The target is a bacterial Roadblock/LAMTOR2 domain-containing protein, possibly a single domain of it: MKKESHKMCDITNMKEDKVELDTILEGLKDELPEFVAAAIAGSDGLTISTLTKDSSVDMSMVGAEFASIVSMVSKAGREINAGKLHSSIFSTDNYHILTSQVGETPFFQIICLRSDGNIGKARYLMGKTEARIKEAIL

The starting design is a 70-residue minibinder: ESRIERIVRIFREVAEEFGPESDFEITAADDDDPDDRPSFVVTFRLRRAKGMSLEALLRFLKLLRTRLEQ

Structure prediction before any mutation:
Amino acid sequence: MKKESHKMCDITNMKEDKVELDTILEGLKDELPEFVAAAIAGSDGLTISTLTKDSSVDMSMVGAEFASIVSMVSKAGREINAGKLHSSIFSTDNYHILTSQVGETPFFQIICLRSDGNIGKARYLMGKTEARIKEAIL
Amino acid sequence: ESRIERIVRIFREVAEEFGPESDFEITAADDDDPDDRPSFVVTFRLRRAKGMSLEALLRFLKLLRTRLEQ
Repeated sequence: MKKESHKMCDITNMKEDKVELDTILEGLKDELPEFVAAAIAGSDGLTISTLTKDSSVDMSMVGAEFASIVSMVSKAGREINAGKLHSSIFSTDNYHILTSQVGETPFFQIICLRSDGNIGKARYLMGKTEARIKEAIL
Repeated sequence: ESRIERIVRIFREVAEEFGPESDFEITAADDDDPDDRPSFVVTFRLRRAKGMSLEALLRFLKLLRTRLEQ
């Protein structure tokens, strides 16, 4: 009699991958003094990791919307031969939201900083964490 | 009209409906690509959005995505 061992293995792997993703986001928070929130989200609306300093913020929904919009921008840039979309920066008077695709996956890193945050440092850190995120997503 | 021009137009239209002034900018990425292939950065700016909550931003993004999808 065959059991559901395949489902159990999948669940266990997803749990370990989520812990790694959450750990990566904690590291970003620790490195960025003006950090507000971060997410890892798919262009299909699936948010697989979030971290928020302000509990009133629903970064899972914000991140999913950004992933979808930035994916459309990336496709449009390829159409005009602008090359790869390195990142997007969405700015208001209050904050900066940076978005970068995780390799060639449909997933994106999203980081929200207060408007006095260091965009250059955040972009550097997103570049450095990309490989770890990609490995954890599989 | 290219798709990127359409995205810029729709972004500005949605910003006007929502209220803030807006800018959209495409710039070449500096030397961040190790394989020397061209790449770009997109910057979206909403001016006079001081005090805009992330909840309000979420409403803006949902409207923007909907219009971009047609």

The site combines a strand edge, target S87 to S91, with an adjoining helical face running from M61 to I80. The binder's second strand pairs with that edge through backbone hydrogen bonds. Its first helix lies against target V73, A76 and I80, and its second covers target F66, I69, M72 and F90. Salt bridges join binder R3 to target E79 and binder R65 to target E65. All structures and binding outcomes here are computed predictions, with no measurements behind them. Each trial edits the incumbent, the best binder so far.

Trial 1 makes F44L in the binder's second strand, where the phenylalanine contacts target F90 and its backbone pairs with I89 and S91. The score is essentially unchanged, and the starting design stays. Leucine keeps these contacts, so an aromatic ring appears unnecessary here.

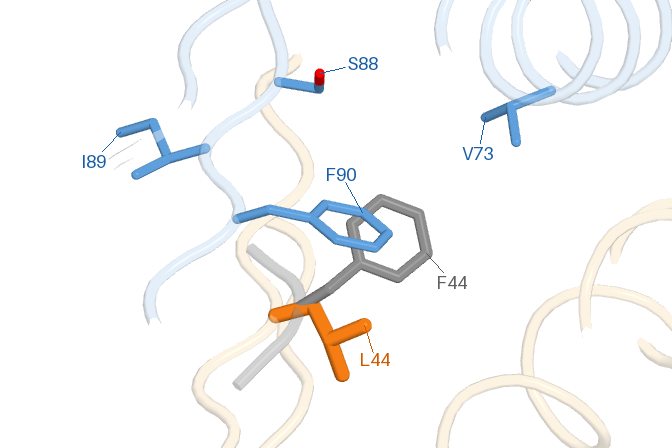
F44L is shown with target V73, S88, I89 and F90, the old side chain in gray, the new in orange and target residues in blue. Here and below, any dashes link polar atoms that lie close in one sampled model; the text counts only contacts that most of the models share.

Trial 2 makes S39N, earlier in that strand, where serine touches target K84. The variant is predicted to bind far worse. Asparagine contacts target H86 instead, binder I7 and L46 lose hydrophobic contacts, and binder R3 nears the like-charged target K75. The larger side chain may shift the binder's seating.

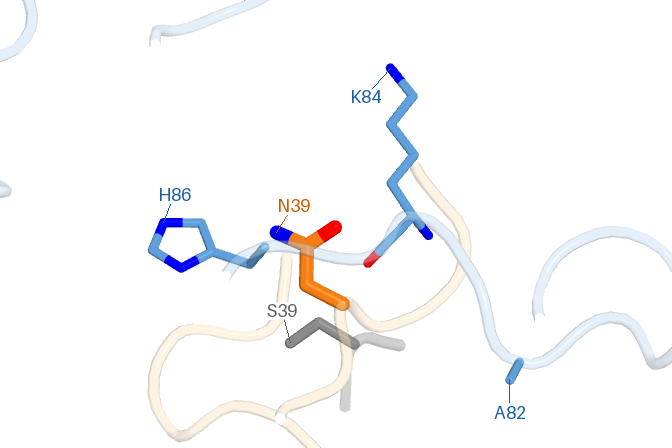
S39N is shown beside target A82, K84 and H86.

Trial 3 combines A29Q, D32E, F40H and F44Y. Binder A29 touches target H86, D32 has no stable contact, F40 nestles among target G77 and A82 to L85, and F44 meets target F90. By the score the combination is far inferior. No reliable complex is modelled. Adding polar groups to both interface rings could be responsible, but no edit is isolated.

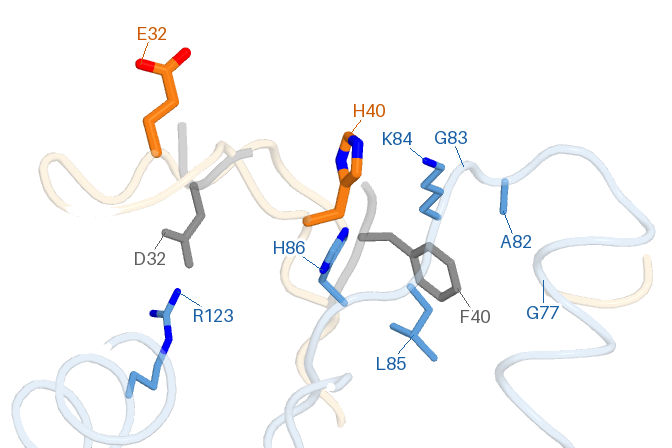
F40H and D32E appear with target G77, A82 to H86 and R123.

Trial 4 makes F40V alone, replacing the ring that sits between target G77 and the A82 to L85 loop. Predicted binding is far worse, and the binder cannot be placed with confidence. Valine is hydrophobic but short, which suggests that this recess needs a side chain large enough to fill it.

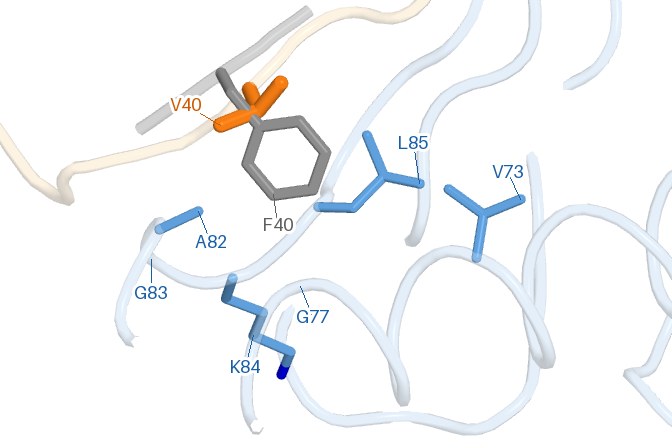
F40V is drawn among target V73, G77 and A82 to L85.

Trial 5 makes R65D in the second helix, where arginine forms a salt bridge with target E65 and lies against I69. This design is far inferior by the score, and its placement is uncertain. Aspartate probably loses the bridge and sets a negative charge opposite the target glutamate.

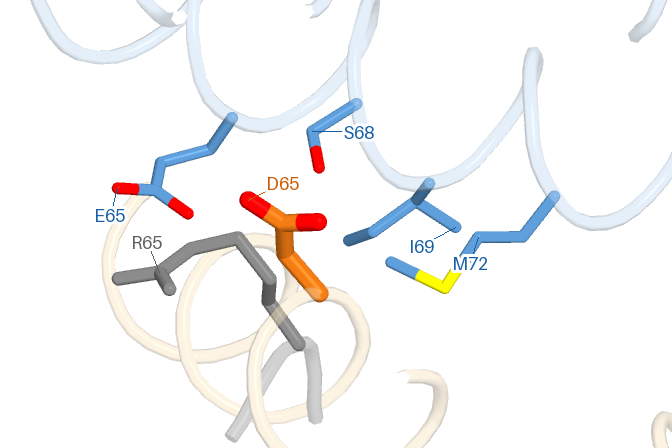
R65D, overlaid on the earlier design's pose, is shown with target E65, S68, I69 and M72.

Trial 6 makes I4K in the first helix, where isoleucine rests on target A76 and I80. The edit is predicted to bind worse than the incumbent. Lysine keeps the contact with I80 but loses A76, and a charged side chain is likely a poorer match for this nonpolar patch.

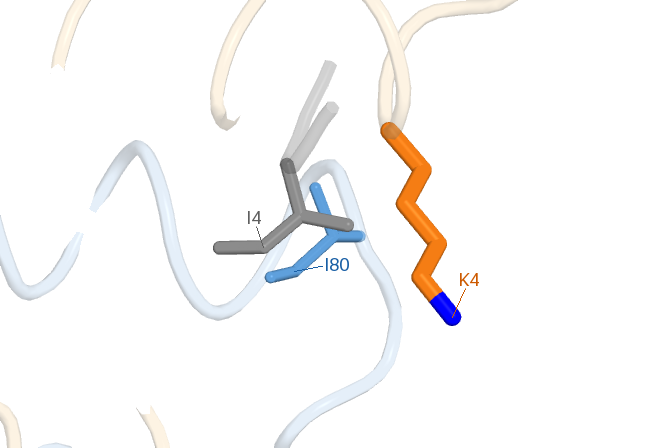
I4K is shown near target I80, with the old binder overlaid on the new pose.

Trial 7 makes P38R in the loop before the second strand, where the proline backbone hydrogen-bonds to target K84. The variant is superior by the score and becomes the incumbent. Arginine keeps that bond and adds one to the backbone of target N81, while binder F40 and F44 gain contact with target V73. Either the new bond or release from proline's rigidity may help.

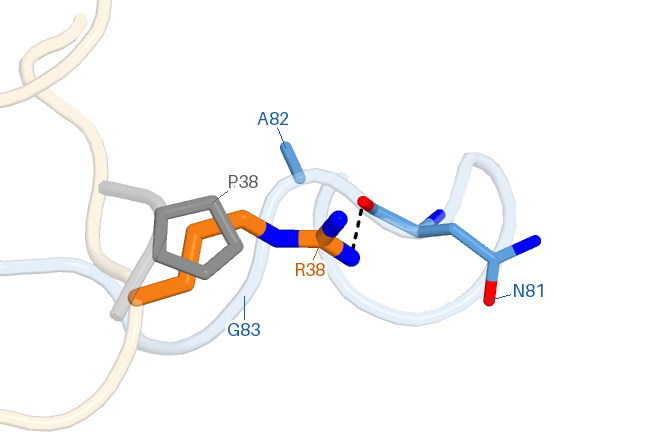
P38R is shown beside target N81, A82 and G83.

Trial 8 makes R65Q, at an arginine that now contacts target S68 and I69 while bridging to E65. Binding is predicted to be far worse, with no dependable model of the complex. Since a neutral replacement fares badly as well as an acidic one, the arginine's positive charge or its reach probably matters in itself.

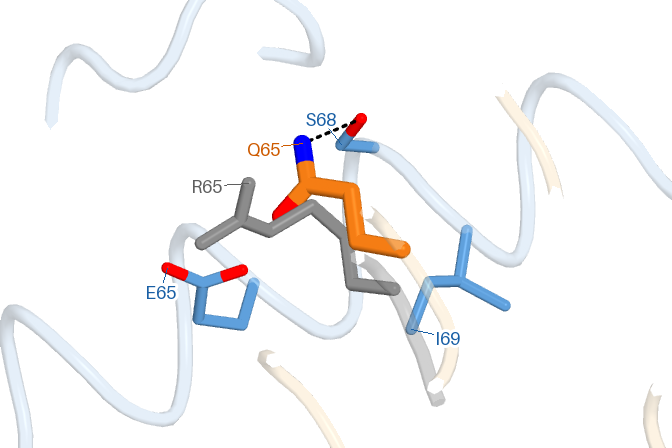
R65Q appears with target E65, S68 and I69.

Trial 9 pairs V42A with L57I. In the strand, V42 contacts target V73 and S88 and pairs with S87 and I89; in the second helix, L57 touches target T92 and I97. The pair is predicted to bind better and is carried forward. Alanine retains only the backbone bonds, isoleucine meets target F90, T92 and Y95, and binder L46 regains target F90. The surfaces may settle together more closely, though neither edit can be credited alone.

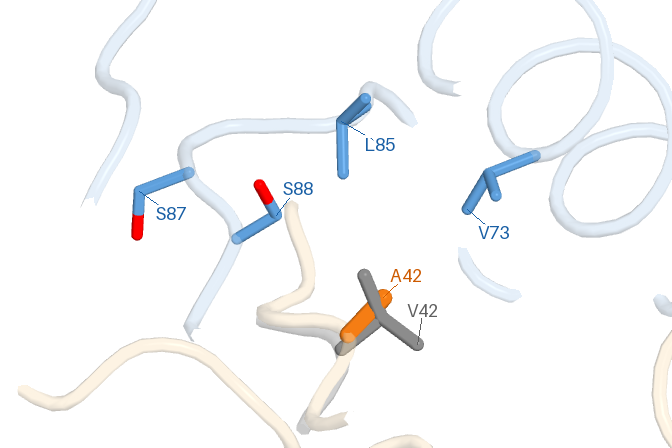
V42A is drawn with target V73, L85, S87 and S88.

Trial 10 combines R38K, V41L, L46A and A49M. Binder R38 and A49 bond through their backbones to target K84 and D93, respectively. V41 touches target I89, and L46 covers target F90 and T92. The result is far inferior by the score. Binder L41 spreads across target S87 to I89 and R123, but A46 keeps only its backbone bond to target S91, and binder I57 also leaves F90. Uncovering F90 is a plausible cause, although the edits are not separated.

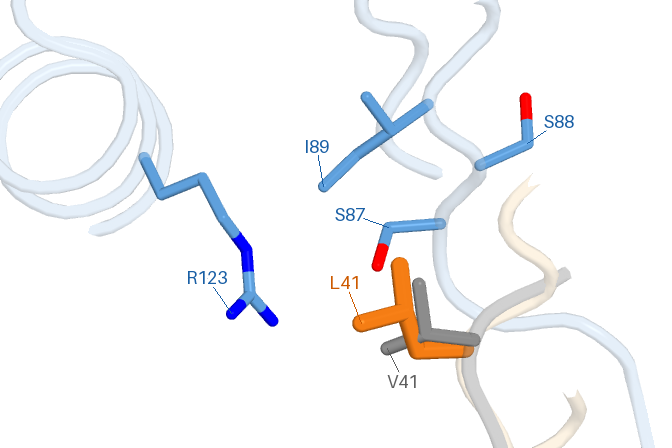
V41L is shown with target S87, S88, I89 and R123.

Trial 11 makes the loop edits P20V, D35P, R48G and A49S. The first two positions have no lasting target contact, while the backbones of the others bond to target D93. Predicted binding is better, and all four edits enter the incumbent. The existing bonds persist, and serine adds one to the D93 backbone. That bond or altered loop flexibility could account for the gain, which cannot be assigned to one edit.

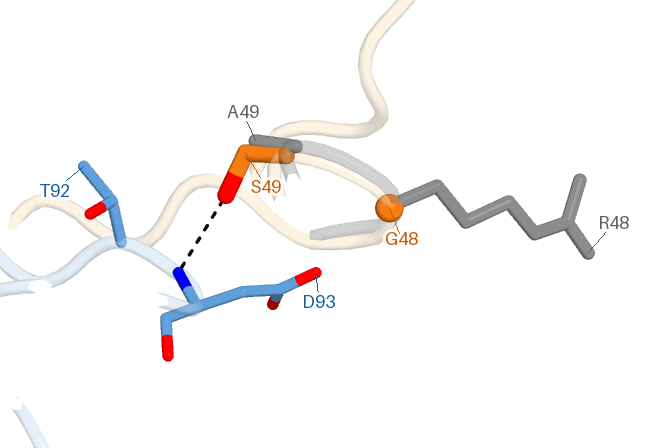
A49S and R48G appear beside target T92 and D93.

Trial 12 combines S2K, I4N, F44I and F60L. Binder S2 grazes target E79, I4 contacts target A76 and I80, and both phenylalanines meet target F90, with F44 also reaching V73. This set is inferior by the score. Binder N4 gains a backbone bond to target E79 but loses A76, I44 loses target V73, and L60 only brushes target F90. Thinner hydrophobic contact overall is the likely cost.

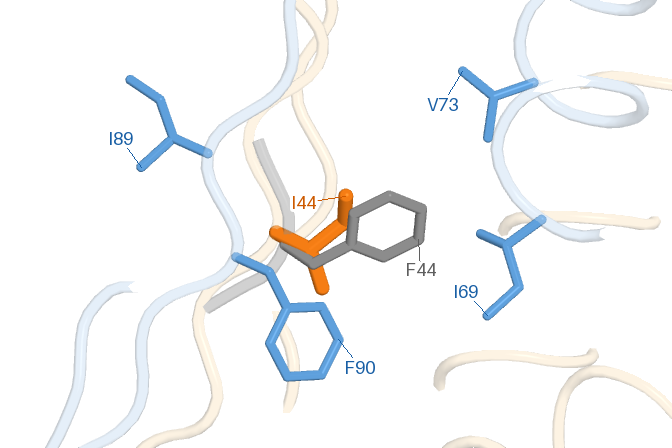
F44I is shown among target I69, V73, I89 and F90.

Trial 13 makes L68V near the end of the second helix, where leucine touches target M72. The variant scores about level with the incumbent and is not kept. Valine still reaches M72, so a shorter hydrophobic side chain seems sufficient.

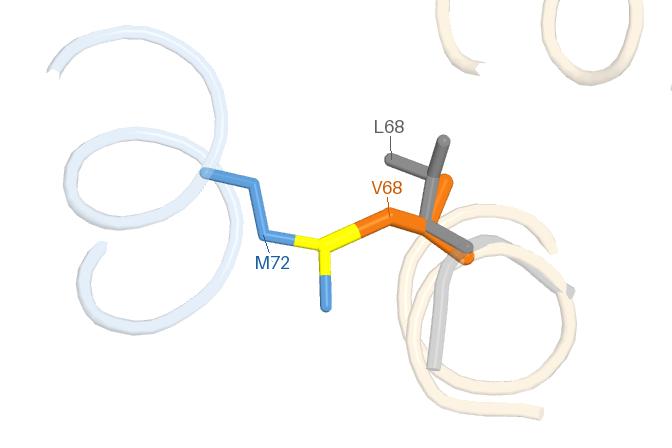
L68V is drawn next to target M72.

Trial 14 makes S39T and L54M. Binder S39 lightly touches target A82, K84 and H86, and L54, in the second helix, contacts target D54, V57 and Y95. Predicted binding hardly changes, and the incumbent stands. Threonine rests against K84, while methionine keeps V57 and Y95. Threonine may suit position 39 better than asparagine did because it keeps a hydroxyl and favors strands, although the surrounding design differs.

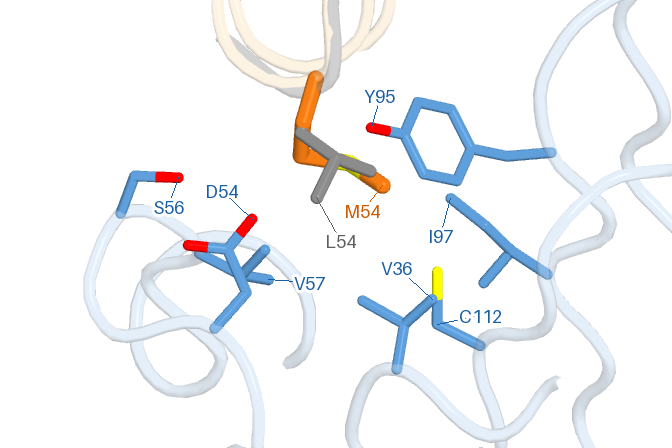
L54M is shown with nearby target residues including D54, V57 and Y95.

Trial 15 makes K50V in the loop after the second strand, where lysine lies against target D93 and its backbone bonds to D93 and N94. The edit is neutral by the score and is not adopted. Valine preserves these contacts, suggesting that the backbone matters more here than the charge.

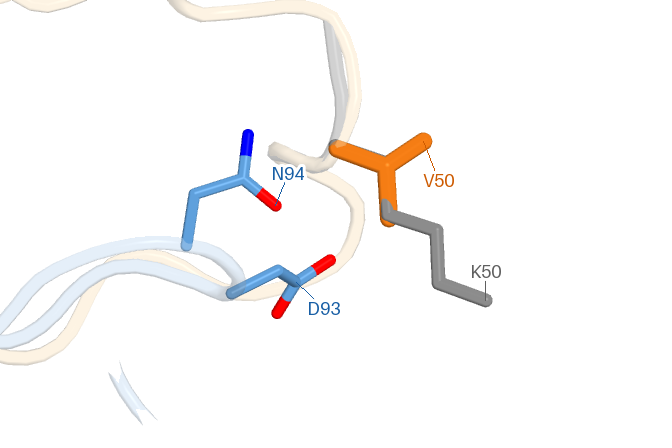
K50V appears beside target D93 and N94.

Trial 16 combines I4M, V41I, E55K and K62Q. Binder I4 contacts target A76 and I80, V41 meets target I89, E55 skims target S56, and K62 touches target E65. The variant is predicted to bind about as well as the incumbent, which remains. Each replacement keeps the same partners, with K55 meeting S56 more fully. Methionine, unlike lysine or asparagine, appears to preserve the nonpolar fit at position 4.

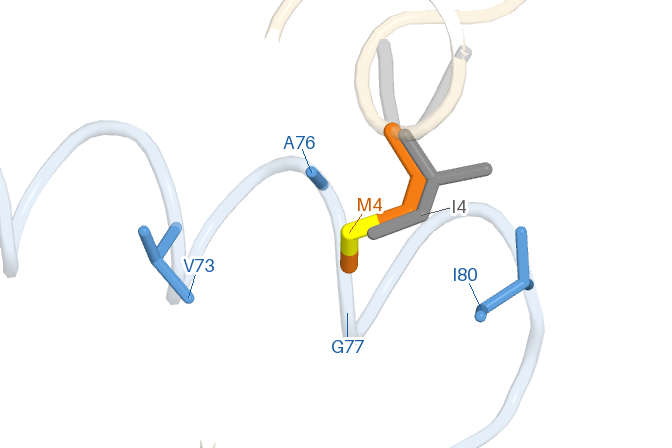
I4M is drawn with target V73, A76, G77 and I80.

Trial 17 pairs D23E, at a first-strand position without persistent target contact, with K62Q, where lysine touches target E65. The score is much the same, and neither edit is kept. Binder E23 gains no stable contact, and glutamine still meets E65, so a positive charge at position 62 seems dispensable.

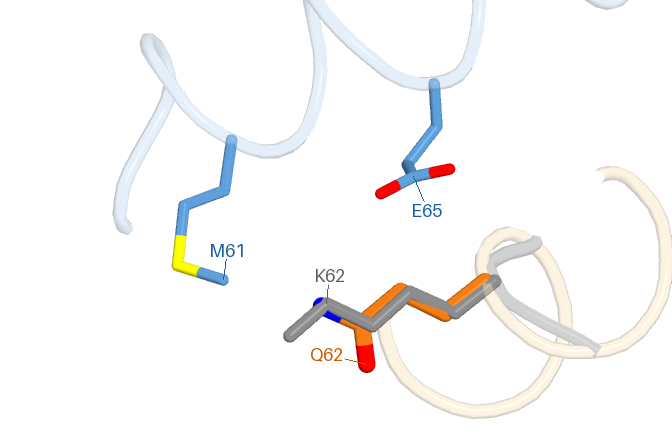
K62Q is shown near target M61 and E65.

Trial 18 combines R38V, T43S, K62R and E69W. Binder R38 bonds to target N81 and K84 and touches A82, while T43, K62 and E69 contact target I89, E65 and M72, respectively. Predicted binding is about equal, leaving the incumbent in place. Binder R62 gains a salt bridge to target E65, and W69 bonds to target S68 and contacts S71, M72 and K75. However, valine loses the N81 bond and serine scarcely reaches I89. Gains and losses may cancel, or each may be minor.

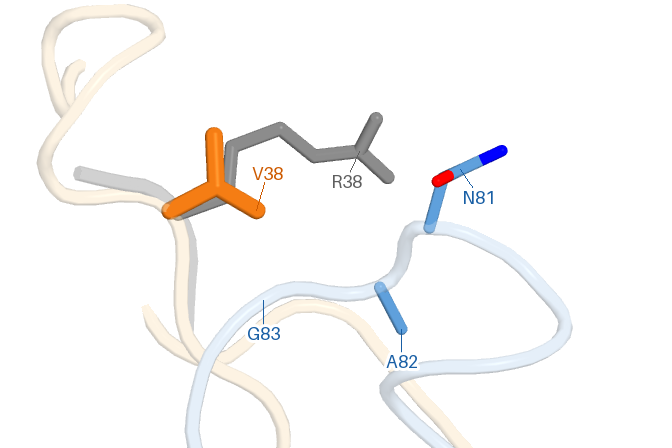
R38V appears with target N81, A82 and G83.

The best design overall comes from trial 11 and carries P20V, D35P, P38R, V42A, R48G, A49S and L57I. Its interface is modelled with confidence, and it is predicted to bind far better than the start.

Its sequence is: ESRIERIVRIFREVAEEFGVESDFEITAADDDDPPDRRSFVATFRLRGSKGMSLEAILRFLKLLRTRLEQ

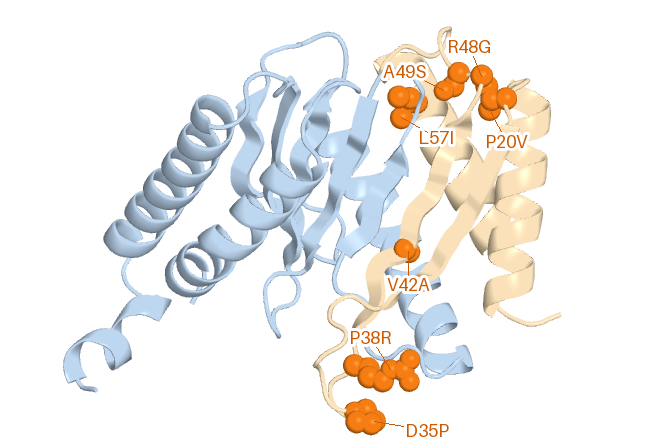
The whole final complex is shown with the target in pale blue, the binder in pale orange and side chains that differ from the start as orange spheres.

Against this target, the predictions favor a binder whose backbone, from position 38 to 46, pairs along target K84 to S91, followed by a loop that bonds to target D93 and N94. The clearest side-chain preferences are phenylalanine at binder position 40, filling the recess by target G77 and L85, and arginine at 65, bridging to target E65. Position 4 favors a nonpolar residue against target A76 and I80, and position 39 suits serine or threonine. Arginine is preferred to proline at 38, though valine is tolerated alongside other edits. Grouped edits suggest keeping bulky hydrophobic residues at 46 and 60 over target F90, and they support A42 with I57, and G48 and S49 with V20 and P35, only as sets.

Leucine at binder position 44, valine at 50 or 68 and glutamine at 62 make little predicted difference. The predictions disfavor shrinking F40, replacing R65 with an acidic or shorter neutral residue, and placing lysine at 4 or asparagine at 39. Extra contacts at the rim do not by themselves ensure better predicted binding.